Substitutions in an antibody Fv against a DUF1569 protein

The target is a DUF1569 domain-containing protein from a Flavobacteriales bacterium.

Target sequence: MRTLLQPSDYEYVLTRLNALKGSQTRLWGTMTVGQMLQHCRRQVEMALGEIPTKPMFPRPIQWLSKITFGYYIPWSKNLVTAPEMVAKDDVAFDAEHEQLISIISKFMESDEFHPHPIFGHLTKEDWGLIIYKHLDHHLRQFGT

Starting Fv, numbered sequentially along each chain: VH: DVQLQESGPSLVKPSQTLSLTCSVTGDSIKSKSFSWIRKFPGNRLEYMGYVDKGESTVYNPSLKSRISITRDTSKNQYYLDLNSVTTEDTATYYCANRKLSYWGQGTLVTVSA VL: DIVLTQSPATLSVTPGNSVSLSCRASQSVGILVHWYQQKSHESPRLLIKYNKDLVSGIPSRFSGSGSGTDFTLSINSVETEDFGMYFCQQGLKLLKTFGGGTKLEIK

Predicted complex (target, then binder):
């Protein structure tokens, strides 16, 4: 299972992010590439506690969601996202690209994390898996 | 407060292995990554590498198979081994956390016949 | 890999004057530049993280600016305790790299 905490997986994500262009078109969904980058950035900010979150589900459902959708079940192309992660603004590709790469680097060096709205309490190992899965999903959404 | 203290020999002969210890107090190394950095005469800094909690390492390619960074969480210590040293390995060696926000005092290691 | 070039190599300044120290990256690093001070016989001290985030306890006369490949550390009204070496460091790659340093000296 790939994780942001594995050096080769981290470098693979950076390579794919650096291949994106502002003109990149999506293979599914409704977001622009800039909105996708913002969406991914907000997830990492959520992990670091830089945006406020509320749990979407009771704790037993959070635990079950973590085991099933967080680790084992592949994400669907149109998976429902937490409201805090929805991209809502017009965005500049270059600014969001730079900010996403920067916040991923900050995540790699952090020791303190905040609960996920869907999955609840997560360790750094949990976040590493989930952030990788989220980035991989959206990078594939844009053909990288 | 977090404190880092380097220890080991101050003089090493060429072709030998340089072995240093970093002792960490005021924080646990169990869940964190720690680094070794050296400063050459002439004030050039070189990042040598780090070891993380999963024992995964990243090493400077210039040091390749000569370097090993390891840790012992029960002693709250991490270690640097640098094999086959030459006079060009003479430097002040520092340990630090991965963010490089906490540095040890440094230890000067001279490689001389 | 990512090379950081600092200029000038040495900067002489009279206390009270302001200075700017340059750091150029061989490829874009976004805002992932950190600045360190090292005085004689001391360990490096982190001054600024993520280009512009001043570390707690560092005087407000220090500031960082720039982005991408071109970064500047500014010191407004240099004080006598500010003399020493200054290094930039990139945090984009897992293997960190440092600039060659700028020596800030009196005169």
């Amino acid at each position: 299972m790939r994780t942001l905490l594995q050096p080769s997986d981290y470098e693979y994500v950076l390579t794919r992010l650096n291949a994106l262009k502002g003109s990149q078109t999506r293979l599914w969904g409704t977001m622009t590439v800039g909105q996708m980058l913002q969406h991914c950035r907000r997830q990492v900010e959520m992990a670091l506690g830089e945006i406020p979150t509320k749990p979407m589900f009771p704790r037993p459902i959070q635990w079950l969601s973590k085991i099933t959708f967080g680790y084992y079940i592949p994400w669907s192309k149109n998976l429902v996202t937490a409201p805090e992660m929805v991209a809502k603004d017009d965005v500049a590709f270059d600014a969001e690209h730079e900010q996403l790469i920067s916040i991923i680097s900050k995540f790699m060096e952090s020791d303190e994390f905040h609960p996920h709205p869907i999955f609840g309490h997560l360790t750094k190992e949990d976040w590493g898996l989930i952030i990788y899965k989220h980035l991989d999903h959206h990078l594939r959404q844009f053909g990288t | 407060d977090v404190q880092l203290q380097e220890s080991g020999p101050s003089l090493v002969k060429p072709s030998q292995t340089l072995s240093l210890t970093c002792s960490v107090t005021g924080d646990s190394i169990k869940s964190k990554s720690f680094s070794w950095i050296r400063k050459f005469p002439g004030n050039r800094l070189e990042y040598m590498g780090y070891v993380d909690k999963g024992e995964s390492t990243v090493y400077n390619p210039s040091l390749k198979s000569r370097i090993s960074i390891t840790r012992d969480t029960s002693k709250n210590q991490y270690y640097l081994d640098l094999n086959s040293v030459t006079t060009e390995d003479t430097a002040t060696y520092y340990c630090a956390n991965r963010k490089l926000s906490y540095w040890g005092q440094g230890t000067l290691v001279t490689v001389s016949a | 890999d990512i090379v950081l070039t600092q200029s000038p190599a040495t900067l002489s300044v009279t206390p009270g004057n302001s200075v700017s120290l340059s750091c150029r990256a061989s490829q874009s690093v976004g805002i992932l530049v950190h600045w360190y001070q090292q005085k004689s016989h001391e360990s490096p001290r982190l001054l600024i993280k993520y280009n512009k985030d001043l570390v707690s306890g560092i005087p407000s006369r220090f500031s960082g600016s720039g982005s991408g490949t071109d970064f500047t550390l500014s010191i407004n009204s240099v004080e006598t305790e500010d003399f020493g070496m200054y290094f930039c460091q990139q945090g984009l790659k897992l293997l960190k790299t440092f600039g060659g340093g700028t020596k800030l000296e009196i005169k």

All structures and outcomes here are model predictions, and none has been measured in an experiment.

What does VH K32R/R98L do to the starting design?

Result: Predicted affinity is about the same. In CDR-H1, Lys32 only grazes target Asp111, whereas Arg32 packs against it and forms a salt bridge. CDR-H3 position 98 stays marginal to target Met108 and Glu109, and VL Ile31 gains a backbone hydrogen bond to target Glu98. The starting design remains the incumbent, the best so far.

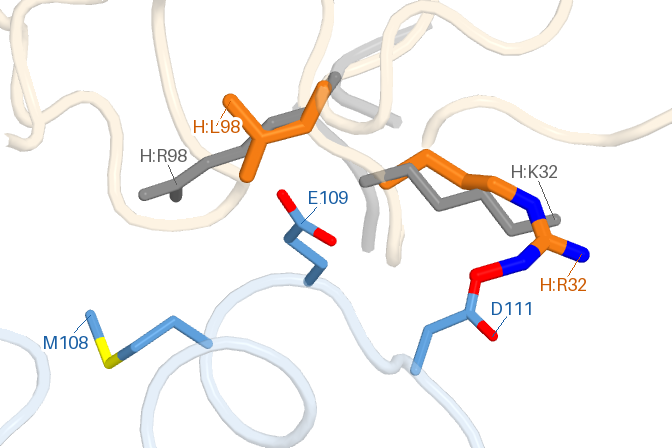
VH K32R/R98L near target Met108, Glu109 and Asp111, with old side chains gray, new ones orange and target residues blue. Dashes in these pictures mark polar contacts in a single prediction; some don't hold up in repeat predictions, and the text doesn't count them.

How does VL Y50E/K96Y compare?

Result: It is expected to be a much weaker binder and is dropped. In the incumbent, CDR-L2 Tyr50 rests against target Lys106, and CDR-L3 Lys96 forms a salt bridge with target Glu109. The variant cannot be placed reliably. Losing the ring, the positive charge or both could be responsible.

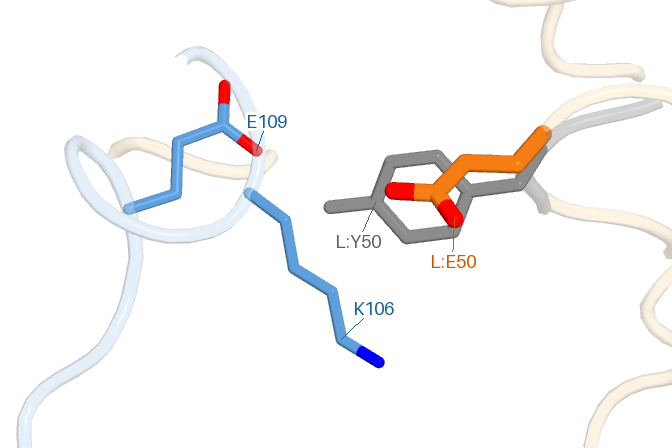
VL Y50E, overlaid on the earlier design's pose, with target Lys106 and Glu109.

What is the effect of VH K99L?

Result: Predicted affinity falls sharply, and the incumbent stands. Lys99 in CDR-H3 lies against target Glu109, while the leucine variant has no dependable binding mode. A branched hydrocarbon may fit poorly where flexible lysine sat.

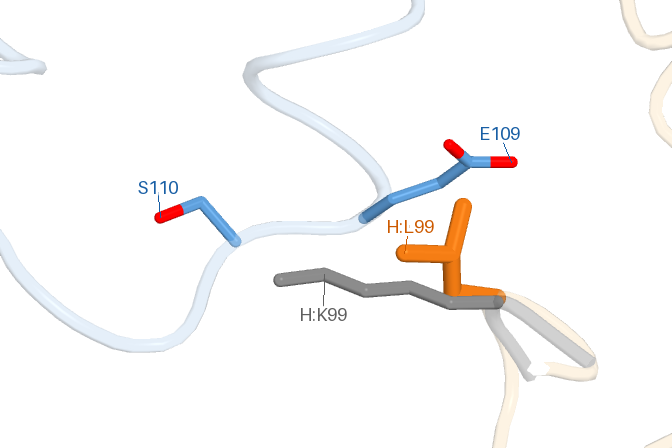
VH K99L with target Glu109 and Ser110.

And VH K99Y, at the same position?

Result: The predicted effect is strongly negative, so this too is discarded. Its placement is again uncertain, which suggests that a rigid ring cannot substitute for lysine beside target Glu109.

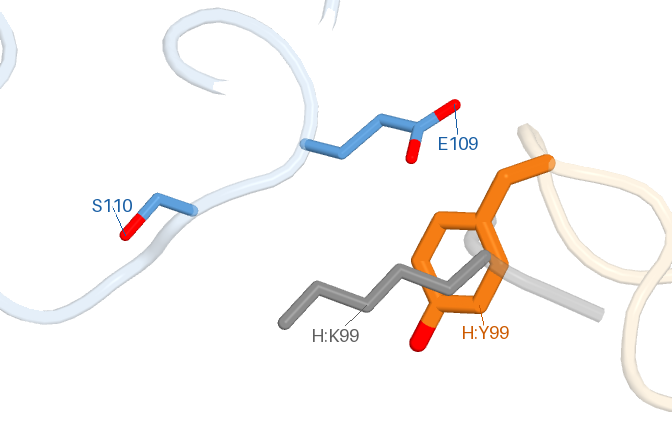
VH K99Y with target Glu109 and Ser110.

What follows from VL L32F?

Result: This is expected to reduce affinity greatly and is not kept. Leu32 in CDR-L1 fits against target Ser102 and Ser105, but no convincing complex emerges with phenylalanine. These small serines may bring the helix too close to admit a ring.

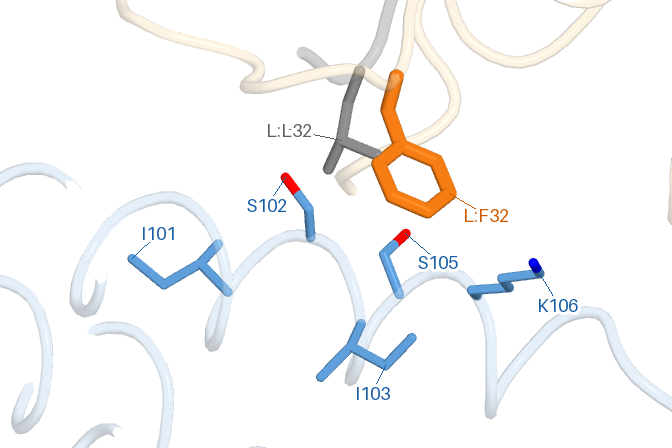
VL L32F with target Ile101, Ser102, Ile103, Ser105 and Lys106.

How does VH S56I/K99A fare?

Result: Predicted affinity rises, making this the incumbent. In CDR-H2, Ser56 has no lasting target contact, whereas Ile56 packs on target Pro7, a natural partner for a nonpolar side chain. Ala99 largely withdraws from target Glu109. Neither substitution can be credited alone, but lysine is dispensable in this pairing, so leucine and tyrosine may have suffered from their shape.

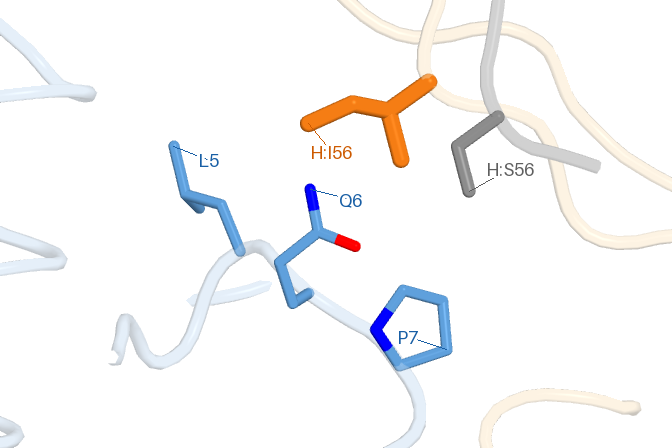
VH S56I with target Leu5, Gln6 and Pro7.

What does VL G30Y do?

Result: It is expected to enhance affinity and is carried forward. Gly30 in CDR-L1 scarcely reaches target Glu98. Tyr30 lies against target His97, Glu98 and Ile101 and hydrogen-bonds to target Asn18. A broad ring with a polar tip probably suits this mixed helical surface.

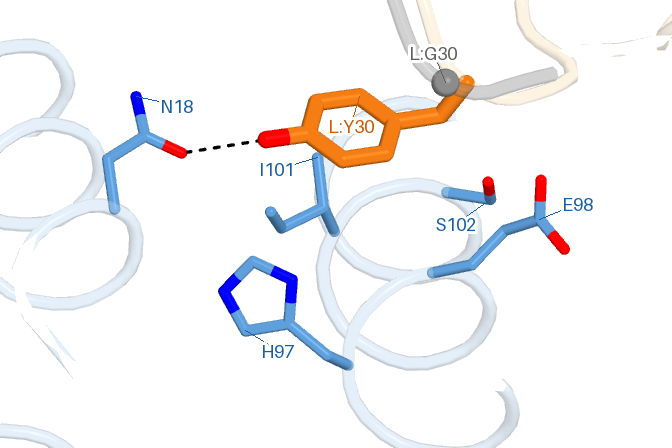
VL G30Y with target Asn18, His97, Glu98, Ile101 and Ser102.

What about VL I31L, next door?

Result: Predicted affinity hardly moves, and Ile31 stays. Isoleucine contacts target Glu98 and Ser102, while leucine keeps only Glu98. Fresh packing of VH Ala99 on target Glu109 and VL Leu32 on target Ile101 may offset the loss.

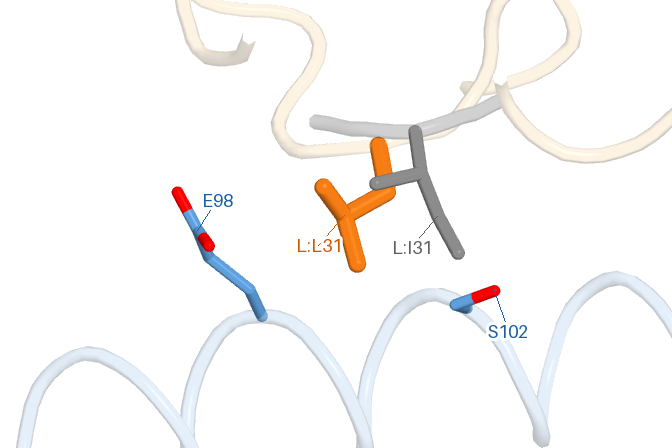
VL I31L with target Glu98 and Ser102.

What does VH K32R do on its own?

Result: The predicted effect is neutral, so the incumbent holds. Lys32 now packs on target Asp111, and arginine adds a salt bridge. Ion pairs on a loop may gain little over their interactions with water.

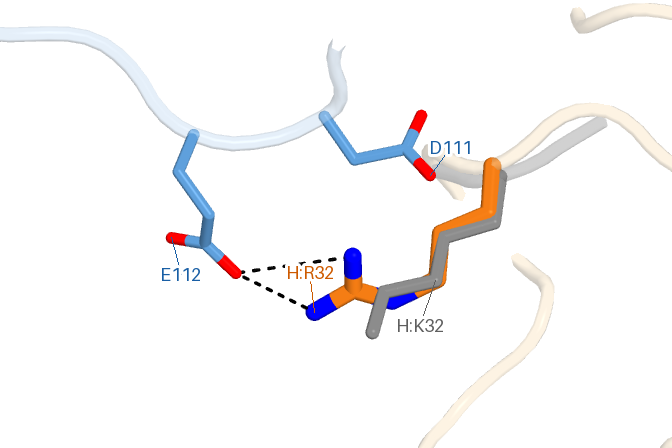
VH K32R with target Asp111 and Glu112.

How does VL L92V/L94F compare?

Result: It is expected to be a weaker binder and is set aside. In CDR-L3, Leu92 packs on target Leu14 and makes a backbone hydrogen bond to target Tyr10; Val92 loses both. Phe94 keeps leucine's contacts with target Pro7 and Tyr10 and adds Met108. Other VL contacts grow, but VH loses packing on target Pro7 and Glu125. The Fv may have shifted, through either substitution or both.

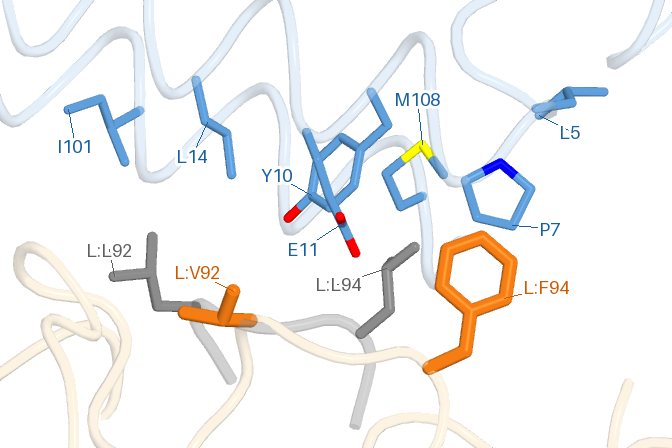
VL L92V/L94F with target Leu5, Pro7, Tyr10, Glu11, Leu14, Ile101 and Met108.

What is the effect of VH K32L?

Result: Predicted affinity is essentially level, and Lys32 remains. Leucine packs against target Asp111 as lysine does, suggesting that charge matters little here.

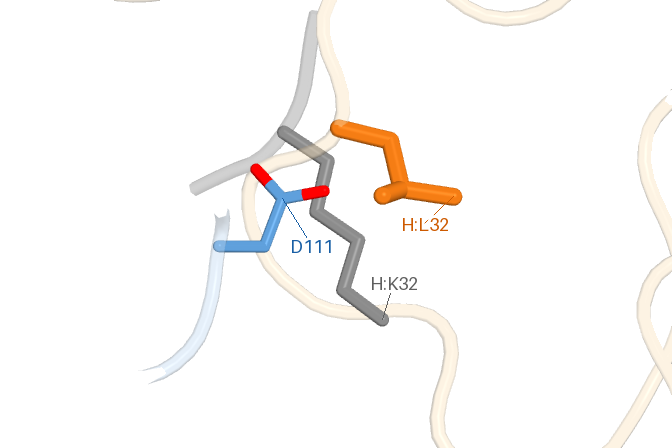
VH K32L with target Asp111.

What happens with VH K53Q?

Result: The predicted effect is positive, and this design becomes the incumbent. Lys53 in CDR-H2 packs on target Glu125 and forms a salt bridge with it. Gln53 hydrogen-bonds to that glutamate instead and packs on both it and target Lys124. A neutral amide may suit these opposite charges because it engages one without repelling the other.

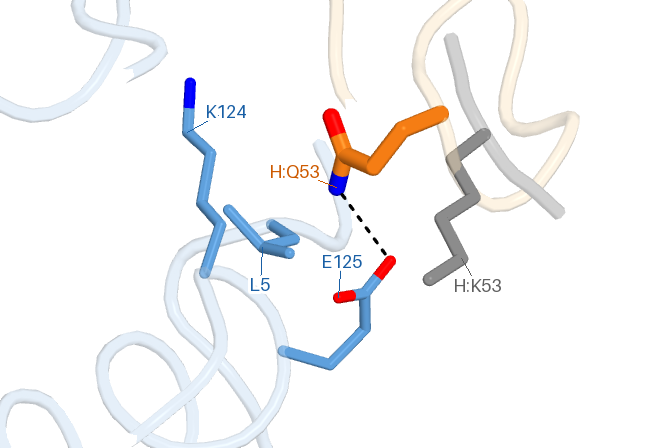
VH K53Q with target Leu5, Lys124 and Glu125.

How does VH D52V fare?

Result: It is expected to bind about equally well and is not adopted. In CDR-H2, Asp52 brushes target Leu5, and Val52 brushes target Lys124. VH Gln53 loses its hold on target Glu125, and VH Ile56 leaves target Pro7. Meanwhile VH Arg98 forms a salt bridge with target Glu109 and VL Leu94 reaches target Met108, perhaps balancing the losses.

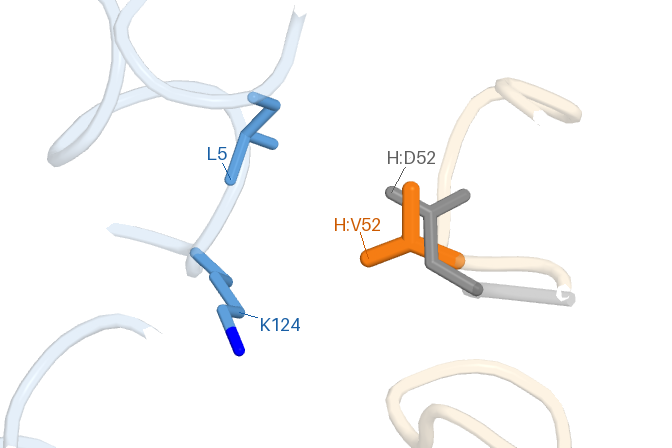
VH D52V with target Leu5 and Lys124.

What comes of VH D52F/VL L94K?

Result: Predicted affinity falls steeply, and the incumbent stays. Phe52 packs on target Leu5, Lys124 and Glu125, far beyond aspartate's light touch. Lys94 retains target Pro7 but loses leucine's contact with Tyr10. A charge on this nonpolar patch is a plausible cause, though the phenylalanine could also contribute.

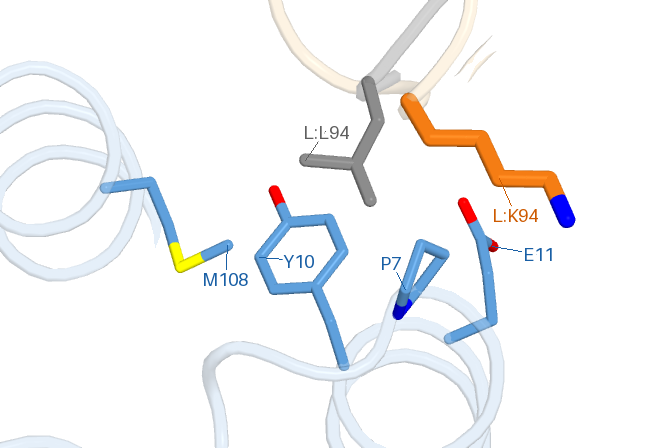
VL L94K with target Pro7, Tyr10, Glu11 and Met108.

What does VH K32R do now that VH Gln53 is present?

Result: Predicted affinity is again much the same, so lysine is retained. Arg32 keeps lysine's packing on target Asp111 and forms salt bridges with it and Glu112. Once more, extra ion pairing at this loop brings no evident benefit.

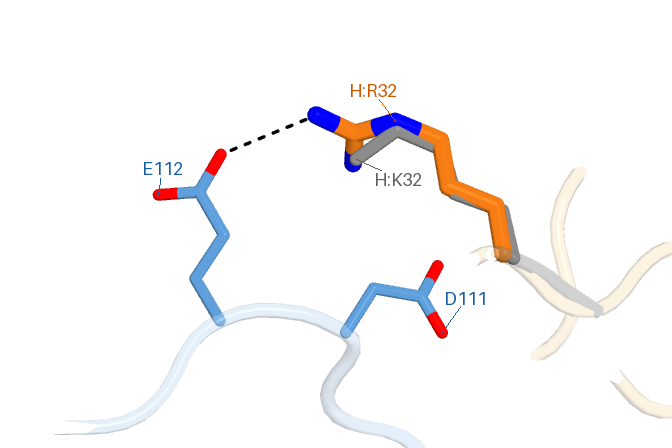
VH K32R with target Asp111 and Glu112.

The best design overall carries VH K53Q/S56I/K99A and VL G30Y. Its interface is modelled with confidence, and it is expected to be a much stronger binder than the starting Fv.

Final sequence: VH: DVQLQESGPSLVKPSQTLSLTCSVTGDSIKSKSFSWIRKFPGNRLEYMGYVDQGEITVYNPSLKSRISITRDTSKNQYYLDLNSVTTEDTATYYCANRALSYWGQGTLVTVSA VL: DIVLTQSPATLSVTPGNSVSLSCRASQSVYILVHWYQQKSHESPRLLIKYNKDLVSGIPSRFSGSGSGTDFTLSINSVETEDFGMYFCQQGLKLLKTFGGGTKLEIK

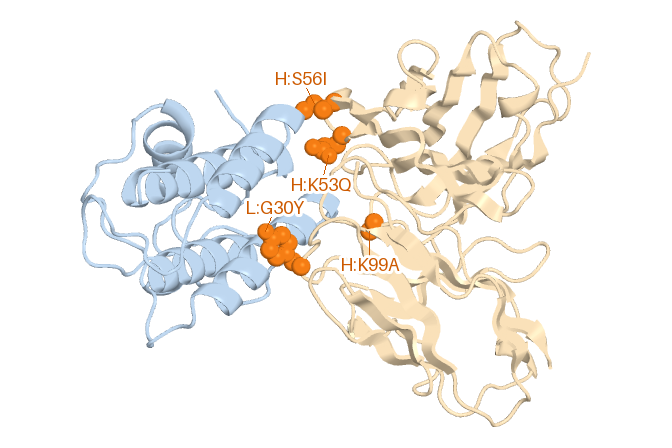
The final complex, with the target pale blue, the binder pale orange and side chains that differ from the start as orange spheres.

The predictions favor close packing on the target's helices, supported by well-placed polar groups. In VL, that means tyrosine at 30 for target Asn18, His97, Glu98 and Ile101, isoleucine or leucine at 31, and leucine at 32 against target Ser102 and Ser105. They favor keeping VL Leu92 and Leu94 over target Pro7, Tyr10 and Leu14, along with VL Tyr50 on target Lys106 and VL Lys96 paired with target Glu109, although these four were changed only in pairs. Backbone hydrogen bonds from VL Gly91 to target Ser105 and VL Leu92 to target Tyr10, and a salt bridge from VL Lys93 to target Glu11, complete this side.

In VH, the predictions favor neutral glutamine at 53 beside target Lys124 and Glu125. They also favor Ile56, which joins Val58 on target Pro7, in combination with a small alanine at 99. VH position 32 accepts lysine, arginine or leucine, and added salt bridges there offer no predicted gain. The substitutions to avoid are leucine or tyrosine at VH 99, phenylalanine at VL 32 and, more tentatively, a charge at VL 94.